The binder covered a patch of strands and loops on the B3/B4 tRNA-binding domain-containing protein from Halocatena, where exposed hydrophobic side chains lay among charged ones. The design was a 69-residue minibinder. All structures were computed, and calculation rather than experiment decided whether an edit strengthened, weakened or maintained binding.

Target sequence: MDRIVVTEDVRQIGIKNPVGCLINGLDVRSEATKLDEHVTELERKIDTKSEEILSRKEVTSYHDVFEAVGHPGQEPAGEQLIRLIEEQGLNRHNNVVDAYNIASAERGMGLGMHDVTALSGDVYVHRASGGERILPIFHEKPVQATAGDVLHEVDGQILGILGPVDRDAGAYRVTEATEQALLLSLGNEETSEEDNRAVCRRAYDLICETCPDATLTFLDVVTQDAADADSVAASP

Starting binder: MKIFFGAPNPVLEVPDDISEEELIKRIKERYPDVVEWKQSELSKYAYNFKFKDGKVFQALLVPDSDENQ

Backbone model:
Amino acid sequence: MDRIVVTEDVRQIGIKNPVGCLINGLDVRSEATKLDEHVTELERKIDTKSEEILSRKEVTSYHDVFEAVGHPGQEPAGEQLIRLIEEQGLNRHNNVVDAYNIASAERGMGLGMHDVTALSGDVYVHRASGGERILPIFHEKPVQATAGDVLHEVDGQILGILGPVDRDAGAYRVTEATEQALLLSLGNEETSEEDNRAVCRRAYDLICETCPDATLTFLDVVTQDAADADSVAASP
Amino acid sequence: MKIFFGAPNPVLEVPDDISEEELIKRIKERYPDVVEWKQSELSKYAYNFKFKDGKVFQALLVPDSDENQ
Repeated sequence: MDRIVVTEDVRQIGIKNPVGCLINGLDVRSEATKLDEHVTELERKIDTKSEEILSRKEVTSYHDVFEAVGHPGQEPAGEQLIRLIEEQGLNRHNNVVDAYNIASAERGMGLGMHDVTALSGDVYVHRASGGERILPIFHEKPVQATAGDVLHEVDGQILGILGPVDRDAGAYRVTEATEQALLLSLGNEETSEEDNRAVCRRAYDLICETCPDATLTFLDVVTQDAADADSVAASP
Repeated sequence: MKIFFGAPNPVLEVPDDISEEELIKRIKERYPDVVEWKQSELSKYAYNFKFKDGKVFQALLVPDSDENQ
């Protein structure tokens, strides 16, 4: 997996500086007590500073992306996570999922994390033709993409959607079988490349507290014409 | 029933009442390199297929009886 390919029509709706990385050497376990102090500090920060985080332009501008996609009422994933933490604290899943959720909530920036152990090729970030199906995590039935929704996929497999929901696909969620993961920050018009790298690096640093052999490799990002990307997405 | 393998793979159409045995037979005819298959633990509307090269793809099942397909 060498690079992220972003279509021009994705860039036009505000996804200007996406960043992704491969994380290898994962040791995923349900036990994550080494993160407990990080979670306590996050929950305290959210209790006292959630309004400050949610008011930052780097966070509010995710709403502009969803408006441009055609879903102006959709709550962005980073905001959803912060609001959930305010209500009930951080839901704990495993050492790796907890780590990237901490990083996401600290900055109010949505992260996708996908098990790519059994996948290969470039990551394509493009706008849906309409009618594609994804089974989002925590959904029983597939969701249908509408024309213009943002999809990211590897090897013809849809990993995530910005559309009627802002969710990762359940099939490629991080599990105890995950050895290699893609970590992706799509960002928005107000997030710099440095902002998107920083949230990914923070997630990786937290992962390293329970996965001492983990390594991080940032992927090159290239822009393709929407016409060329549509041809490539139809042909792989 | 429509079966989505992900672009660029064509959608496969089969009867909604197809048996699991016949469904898997049809899929293996289309994709002879499939070596294992398993219904997803997350949903009865998803199957994972493992290929000889170690890749794992998910297929999504959308019955015609479900509206707005």

The starting design, which served as the first running best, laid its fifth strand across this patch. Along that strand, Lys55 formed a salt bridge with target Asp155, Val56 hydrogen-bonded through its backbone, and Leu60 rested against target Arg133, Ile134, Leu135 and Pro142.

The first mutant, V56T, was predicted to impair binding. Val56 had packed against target Ala118 and made backbone hydrogen bonds to Ala118 and Tyr172. Threonine, similar in shape but polar, kept only the packing, and neighbouring binder Phe57 left target Leu119 and Asp155. The strand may have been less well seated, and the edit was dropped.

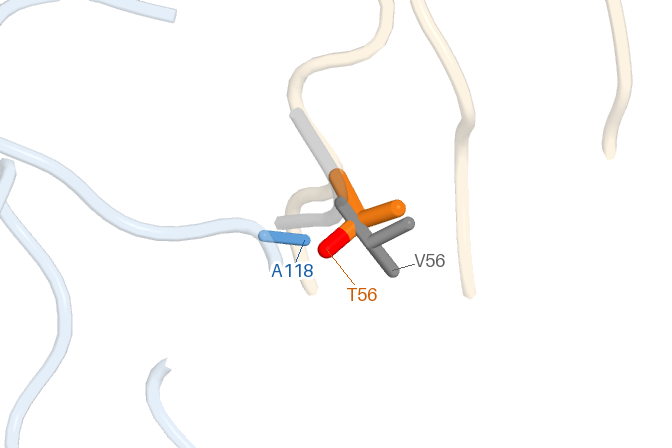
V56T beside target Ala118, with the old side chain in gray, the new one in orange and target residues in blue. Here and below, any dashes link polar atoms that lie close in one sampled model; the text goes by what most predictions agree on, which may be fewer bonds.

L42E+Y45K+Q58F was expected to hurt badly. Leu42 had leaned on target Gly170 and Arg173, Tyr45 on the stretch from Glu140 to Pro142, and Gln58 on Ala171, with a backbone hydrogen bond to Gln157. The mutant could not be placed reliably on the target, and no single edit could be blamed.

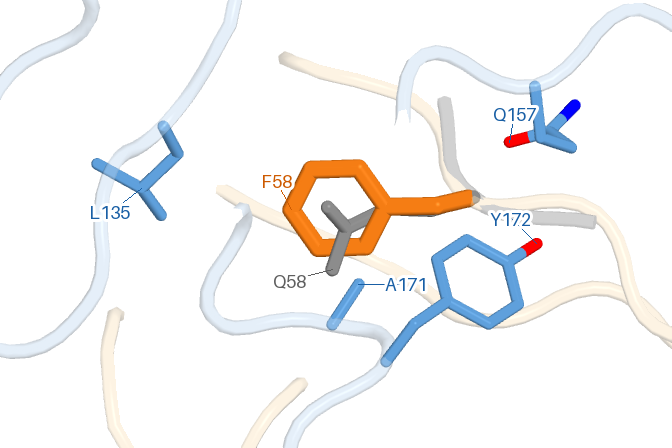
Q58F among target Leu135, Gln157, Ala171 and Tyr172.

S40D+V56T+L60F outperformed the starting design in silico. Asp40 packed against target Leu135, where serine had made no lasting contact. Phe60 covered the same residues as leucine, while Thr56 kept only the backbone bond to target Tyr172. The binder also shifted: its Gly6 made a backbone hydrogen bond with that of target Arg133, and its Phe5 traded a bond to Gln157 for packing on Ser235 and Pro236. The credit could not be divided, and the whole set entered the running best, including the threonine that had fared poorly alone.

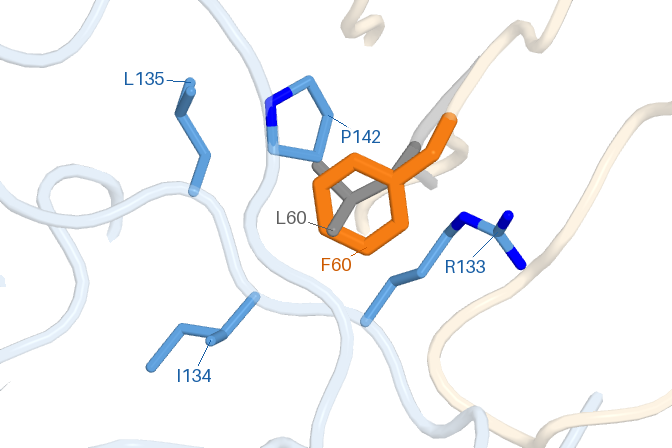
L60F against target Arg133, Ile134, Leu135 and Pro142.

Y31F was predicted to be tolerated, with no real change. Either ring packed on target Pro236 from this binder loop, suggesting that the hydroxyl was dispensable. Elsewhere, binder Asp66 gained a salt bridge to target Lys141 while some other contacts lapsed. Tyr31 stayed.

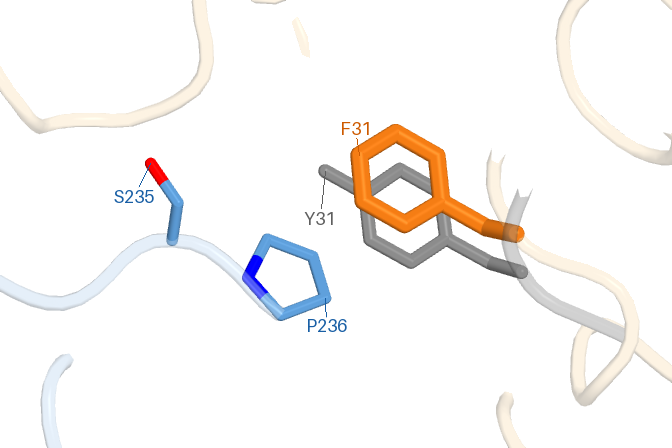
Y31F near target Ser235 and Pro236.

With P8V, the design was less likely to bind, by the model. Valine packed on target Gly131 and Glu132 just as proline had, so the contacts did not explain the decline. Proline restricts the backbone and may have held this binder loop in shape.

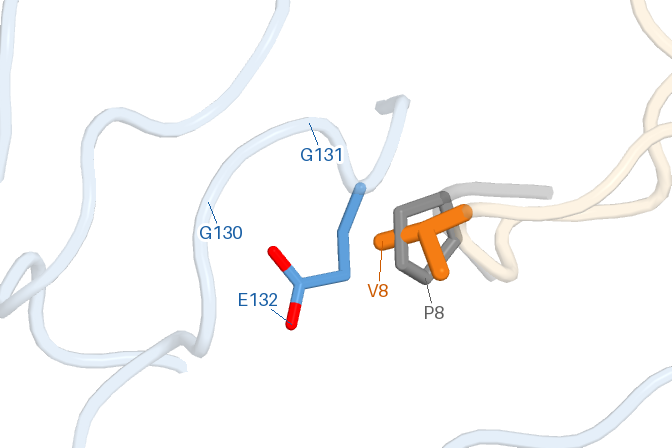
P8V alongside target Gly130, Gly131 and Glu132.

F60E was predicted to be severely damaging, and no dependable bound arrangement emerged. Phe60 had lain against target Ile134, Leu135, Pro142 and Arg133. Although an arginine might seem to invite an acid, burying a carboxylate among those largely nonpolar neighbours was probably too costly.

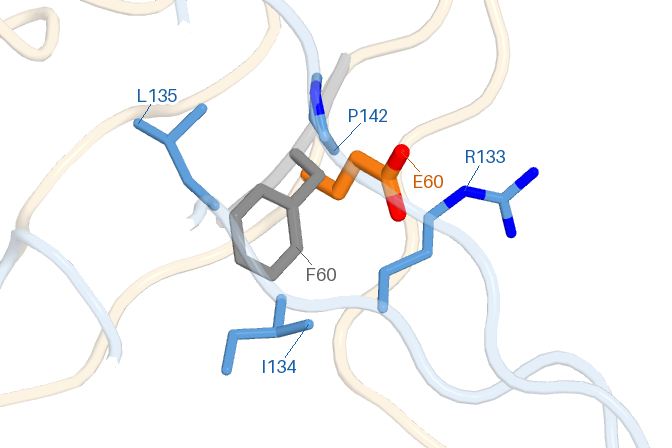
F60E laid onto the earlier design's pose, with target Arg133, Ile134, Leu135 and Pro142.

F60W underperformed by a wide margin in silico. It too left the binder's placement uncertain. Tryptophan preserved the aromatic character of phenylalanine, so the likelier problem was a double ring too bulky for the space between target Arg133, Leu135 and Pro142.

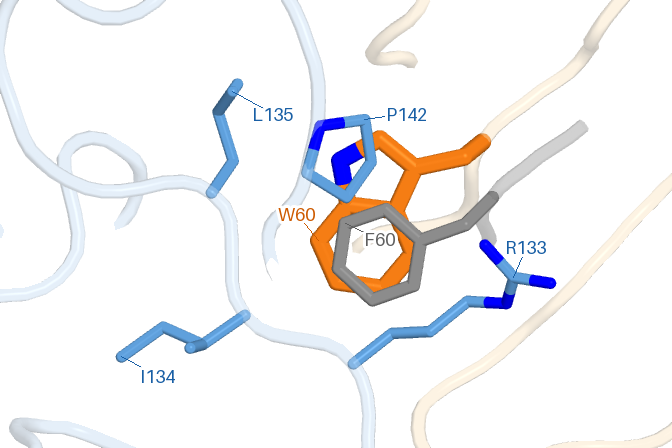
F60W next to target Arg133, Ile134, Leu135 and Pro142.

G6D+Q58N+F60H was predicted to impair binding sharply. Gly6 had supplied the backbone bond to target Arg133, Gln58 had only grazed the target, and Phe60 had filled the nonpolar site. The mutant gave no trustworthy complex. A polar histidine in that site or a side chain crowding position 6 could have been responsible, but the edits were not separated.

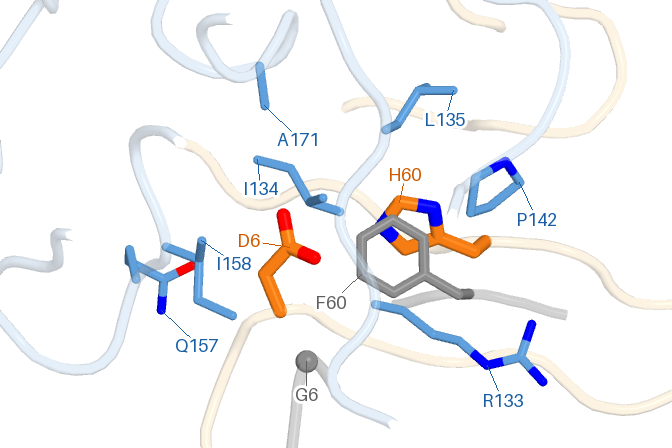
F60H and G6D amid target Arg133, Ile134, Leu135, Pro142, Gln157 and Ile158.

F60I was expected neither to help nor to hurt. Isoleucine retained target Arg133 and Pro142 but no longer packed on Ile134 or Leu135. Binder Gly6 lost its backbone bond, while Lys55 gained a hydrogen bond to target Ser120 and Phe57 returned to Leu119 and Asp155. Position 60 apparently needed a moderately sized hydrophobic group, with or without a ring. The running best kept phenylalanine.

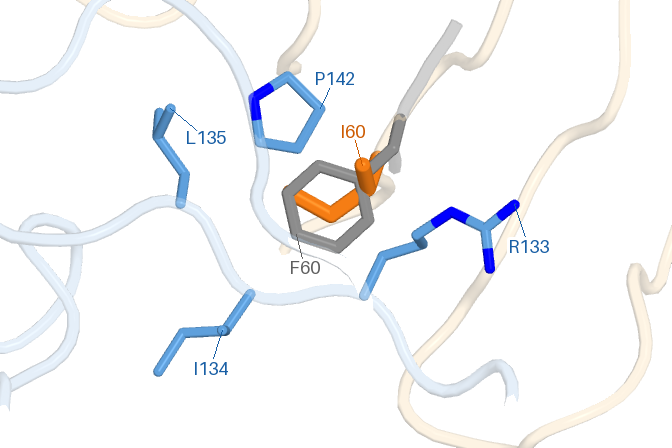
F60I facing target Arg133, Ile134, Leu135 and Pro142.

F5E+D40E+L42N made the design less likely to bind, by the model. Phe5 had packed on target Ser235 and Pro236, Asp40 on Leu135, and Leu42 on Phe138, whereas each replacement merely brushed the surface. A salt bridge from binder Glu41 to target Arg173 also disappeared. The combined loss of loop contacts plausibly explained the result.

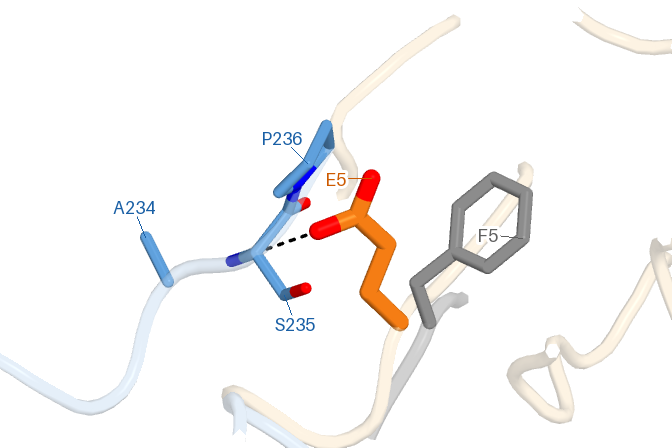
F5E with target Ala234, Ser235 and Pro236.

G6N+L42K+F60Y was predicted to be highly damaging. Yet Asn6 kept the backbone bond to target Arg133, bonded to the backbone of Gly156 and packed on Ile158, and Tyr60 added a bond to the backbone of Leu135. Lys42, however, left target Phe138 and hardly reached anything else, and the Glu41 bridge to target Arg173 broke. A positive charge near that arginine or the cost of burying polar groups may have outweighed the new bonds.

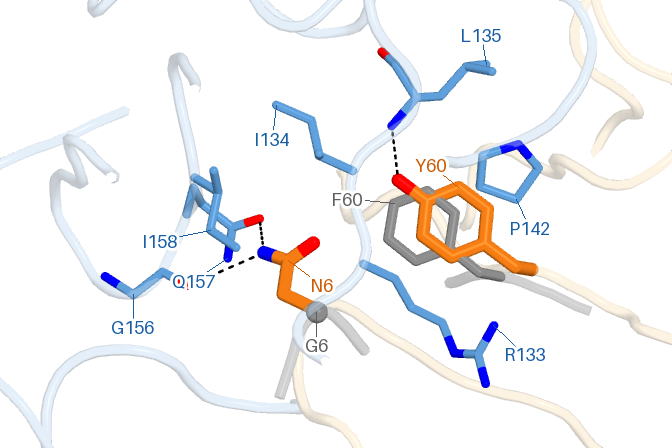
F60Y and G6N among target Arg133, Ile134, Leu135, Pro142, Gly156, Gln157 and Ile158.

A46M was expected to hurt considerably. Ala46, on the binder's fourth strand, had scarcely met target Leu135, whereas methionine packed on both Leu135 and Ala171. Meanwhile binder Asp40 lost Leu135, Ser43 lost its packing on Glu140, and Leu42 moved from Phe138 to Gly170 and Arg173. The longer side chain seemed to win its contacts by displacing the adjacent loop.

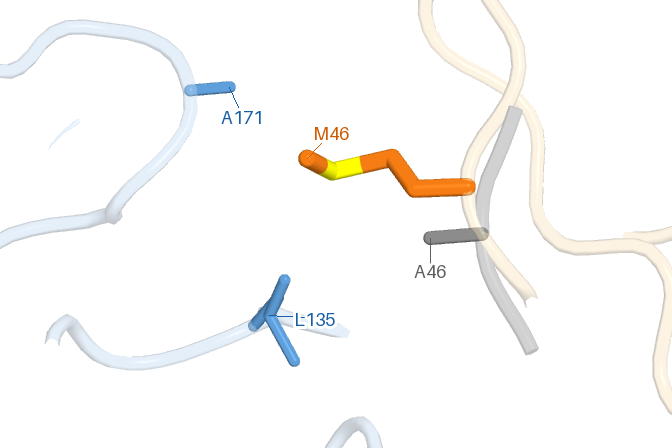
A46M beside target Leu135 and Ala171.

L42D was predicted to improve binding. Leucine had simply packed on target Phe138, but aspartate accepted a hydrogen bond from that residue's backbone and formed a salt bridge with target Arg173. The binder's Asp66 also paired with target Lys141. A short acid evidently suited a spot offering both a backbone donor and a positive charge, and the mutant became the running best.

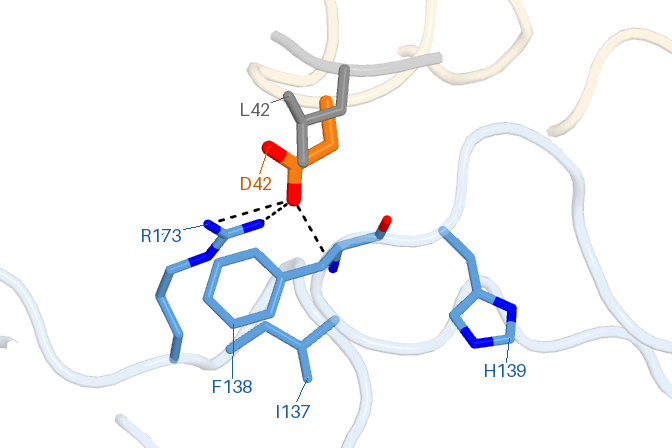
L42D near target Ile137, Phe138, His139 and Arg173.

P8N underperformed markedly in silico. Unlike proline, asparagine held no stable contact with target Gly131 or Glu132. The nearby bond from binder Gly6 to target Arg133 vanished, as did the Asp66 salt bridge. Together with the valine mutant, this suggested that proline contributed both packing and loop shape.

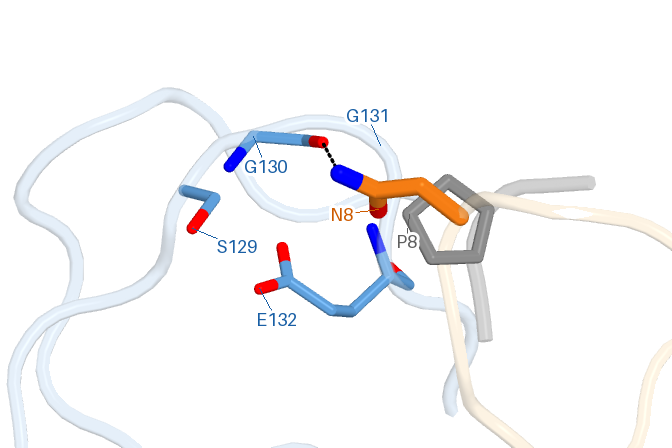
P8N by target Ser129, Gly130, Gly131 and Glu132.

F51T was predicted to be advantageous. Phe51, on the fourth strand, had packed against target Pro236, which threonine only skimmed. In exchange, binder Phe5 reached target Ala234, and Thr56 packed on Ala118 and hydrogen-bonded to Tyr172 through its side chain. Removing the ring may have let its neighbours settle more closely. The edit joined the running best.

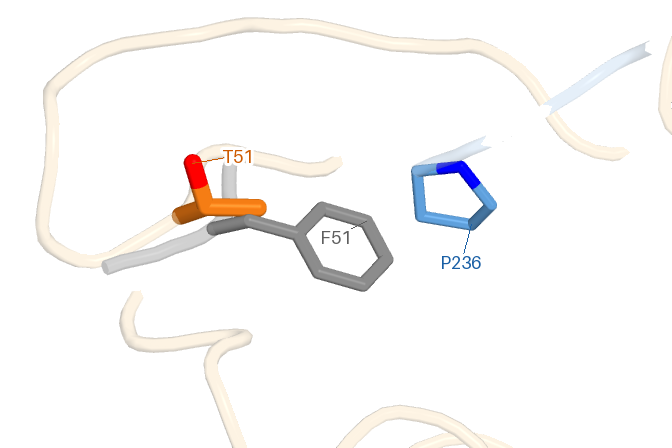
F51T next to target Pro236.

F4W+D42E+F57R was far less likely to bind, by the model. Trp4 packed on target Arg133 as phenylalanine had. Glu42 kept the salt bridge to Arg173 but lost the packing and backbone bond at Phe138, perhaps because it was too long. Arg57 gave up phenylalanine's contact with Pro236, and binder Gly6 lost its backbone bond. Any of the edits could have contributed.

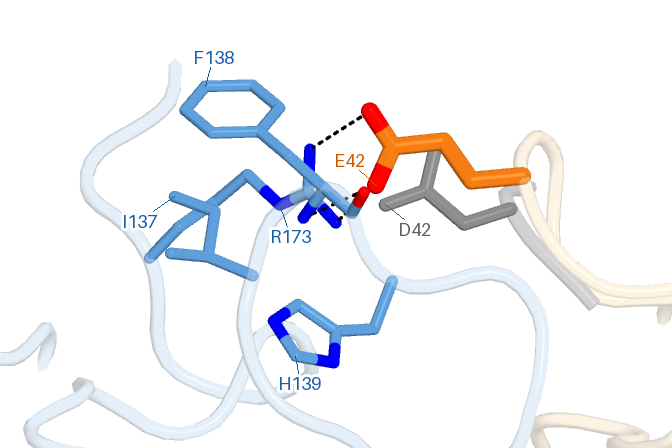
D42E with target Ile137, Phe138, His139 and Arg173.

F5I was predicted to impair binding greatly. Phe5 had spanned target Ala234 and Pro236, but isoleucine made only glancing contact with Pro236, and adjacent Gly6 lost its bond to target Arg133. Hydrophobicity alone seemed insufficient here, where the ring's reach probably helped anchor the loop.

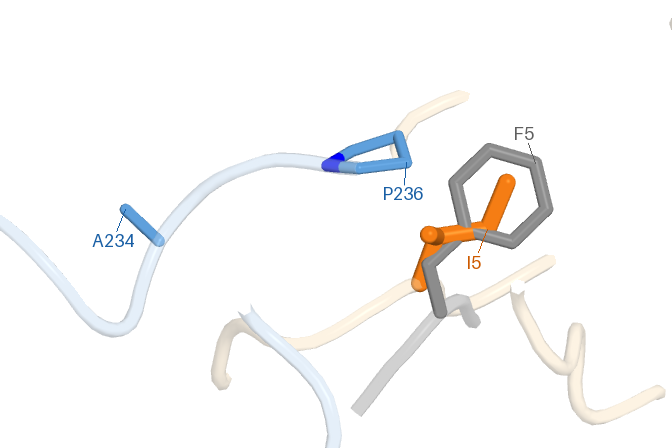
F5I beside target Ala234 and Pro236.

The best design overall carried S40D+L42D+F51T+V56T+L60F. It far outperformed the starting design in silico, and its interface was predicted with confidence.

Final binder: MKIFFGAPNPVLEVPDDISEEELIKRIKERYPDVVEWKQDEDSKYAYNFKTKDGKTFQAFLVPDSDENQ

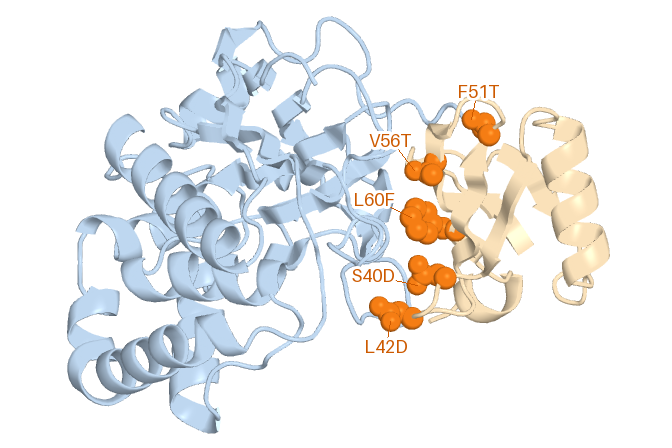
The whole final complex, with the target in pale blue, the binder in pale orange and side chains that differ from the start as orange spheres.

On this target, the predictions favored a medium-sized hydrophobic residue at binder position 60, phenylalanine or isoleucine, facing target Arg133 and Pro142. They favored aspartate at 42, where it reached both the target's Phe138 backbone and Arg173. The binder's first loop did best with phenylalanine at 5 against target Ala234 and Pro236 and proline at 8 against Gly131 and Glu132, with Gly6 between them bonding to the Arg133 backbone.

The modelled interface also preferred a small side chain at binder position 46 and threonine over phenylalanine at 51. Asp40 and Thr56 belonged to the best design, though neither was shown to help alone, and the salt bridges from binder Lys55 and Asp66 to target Asp155 and Lys141 were never tested directly. The predictions argued against glutamate or tryptophan at 60, added bulk at 46, and giving up the ring at 5 or the proline at 8, even for another nonpolar residue.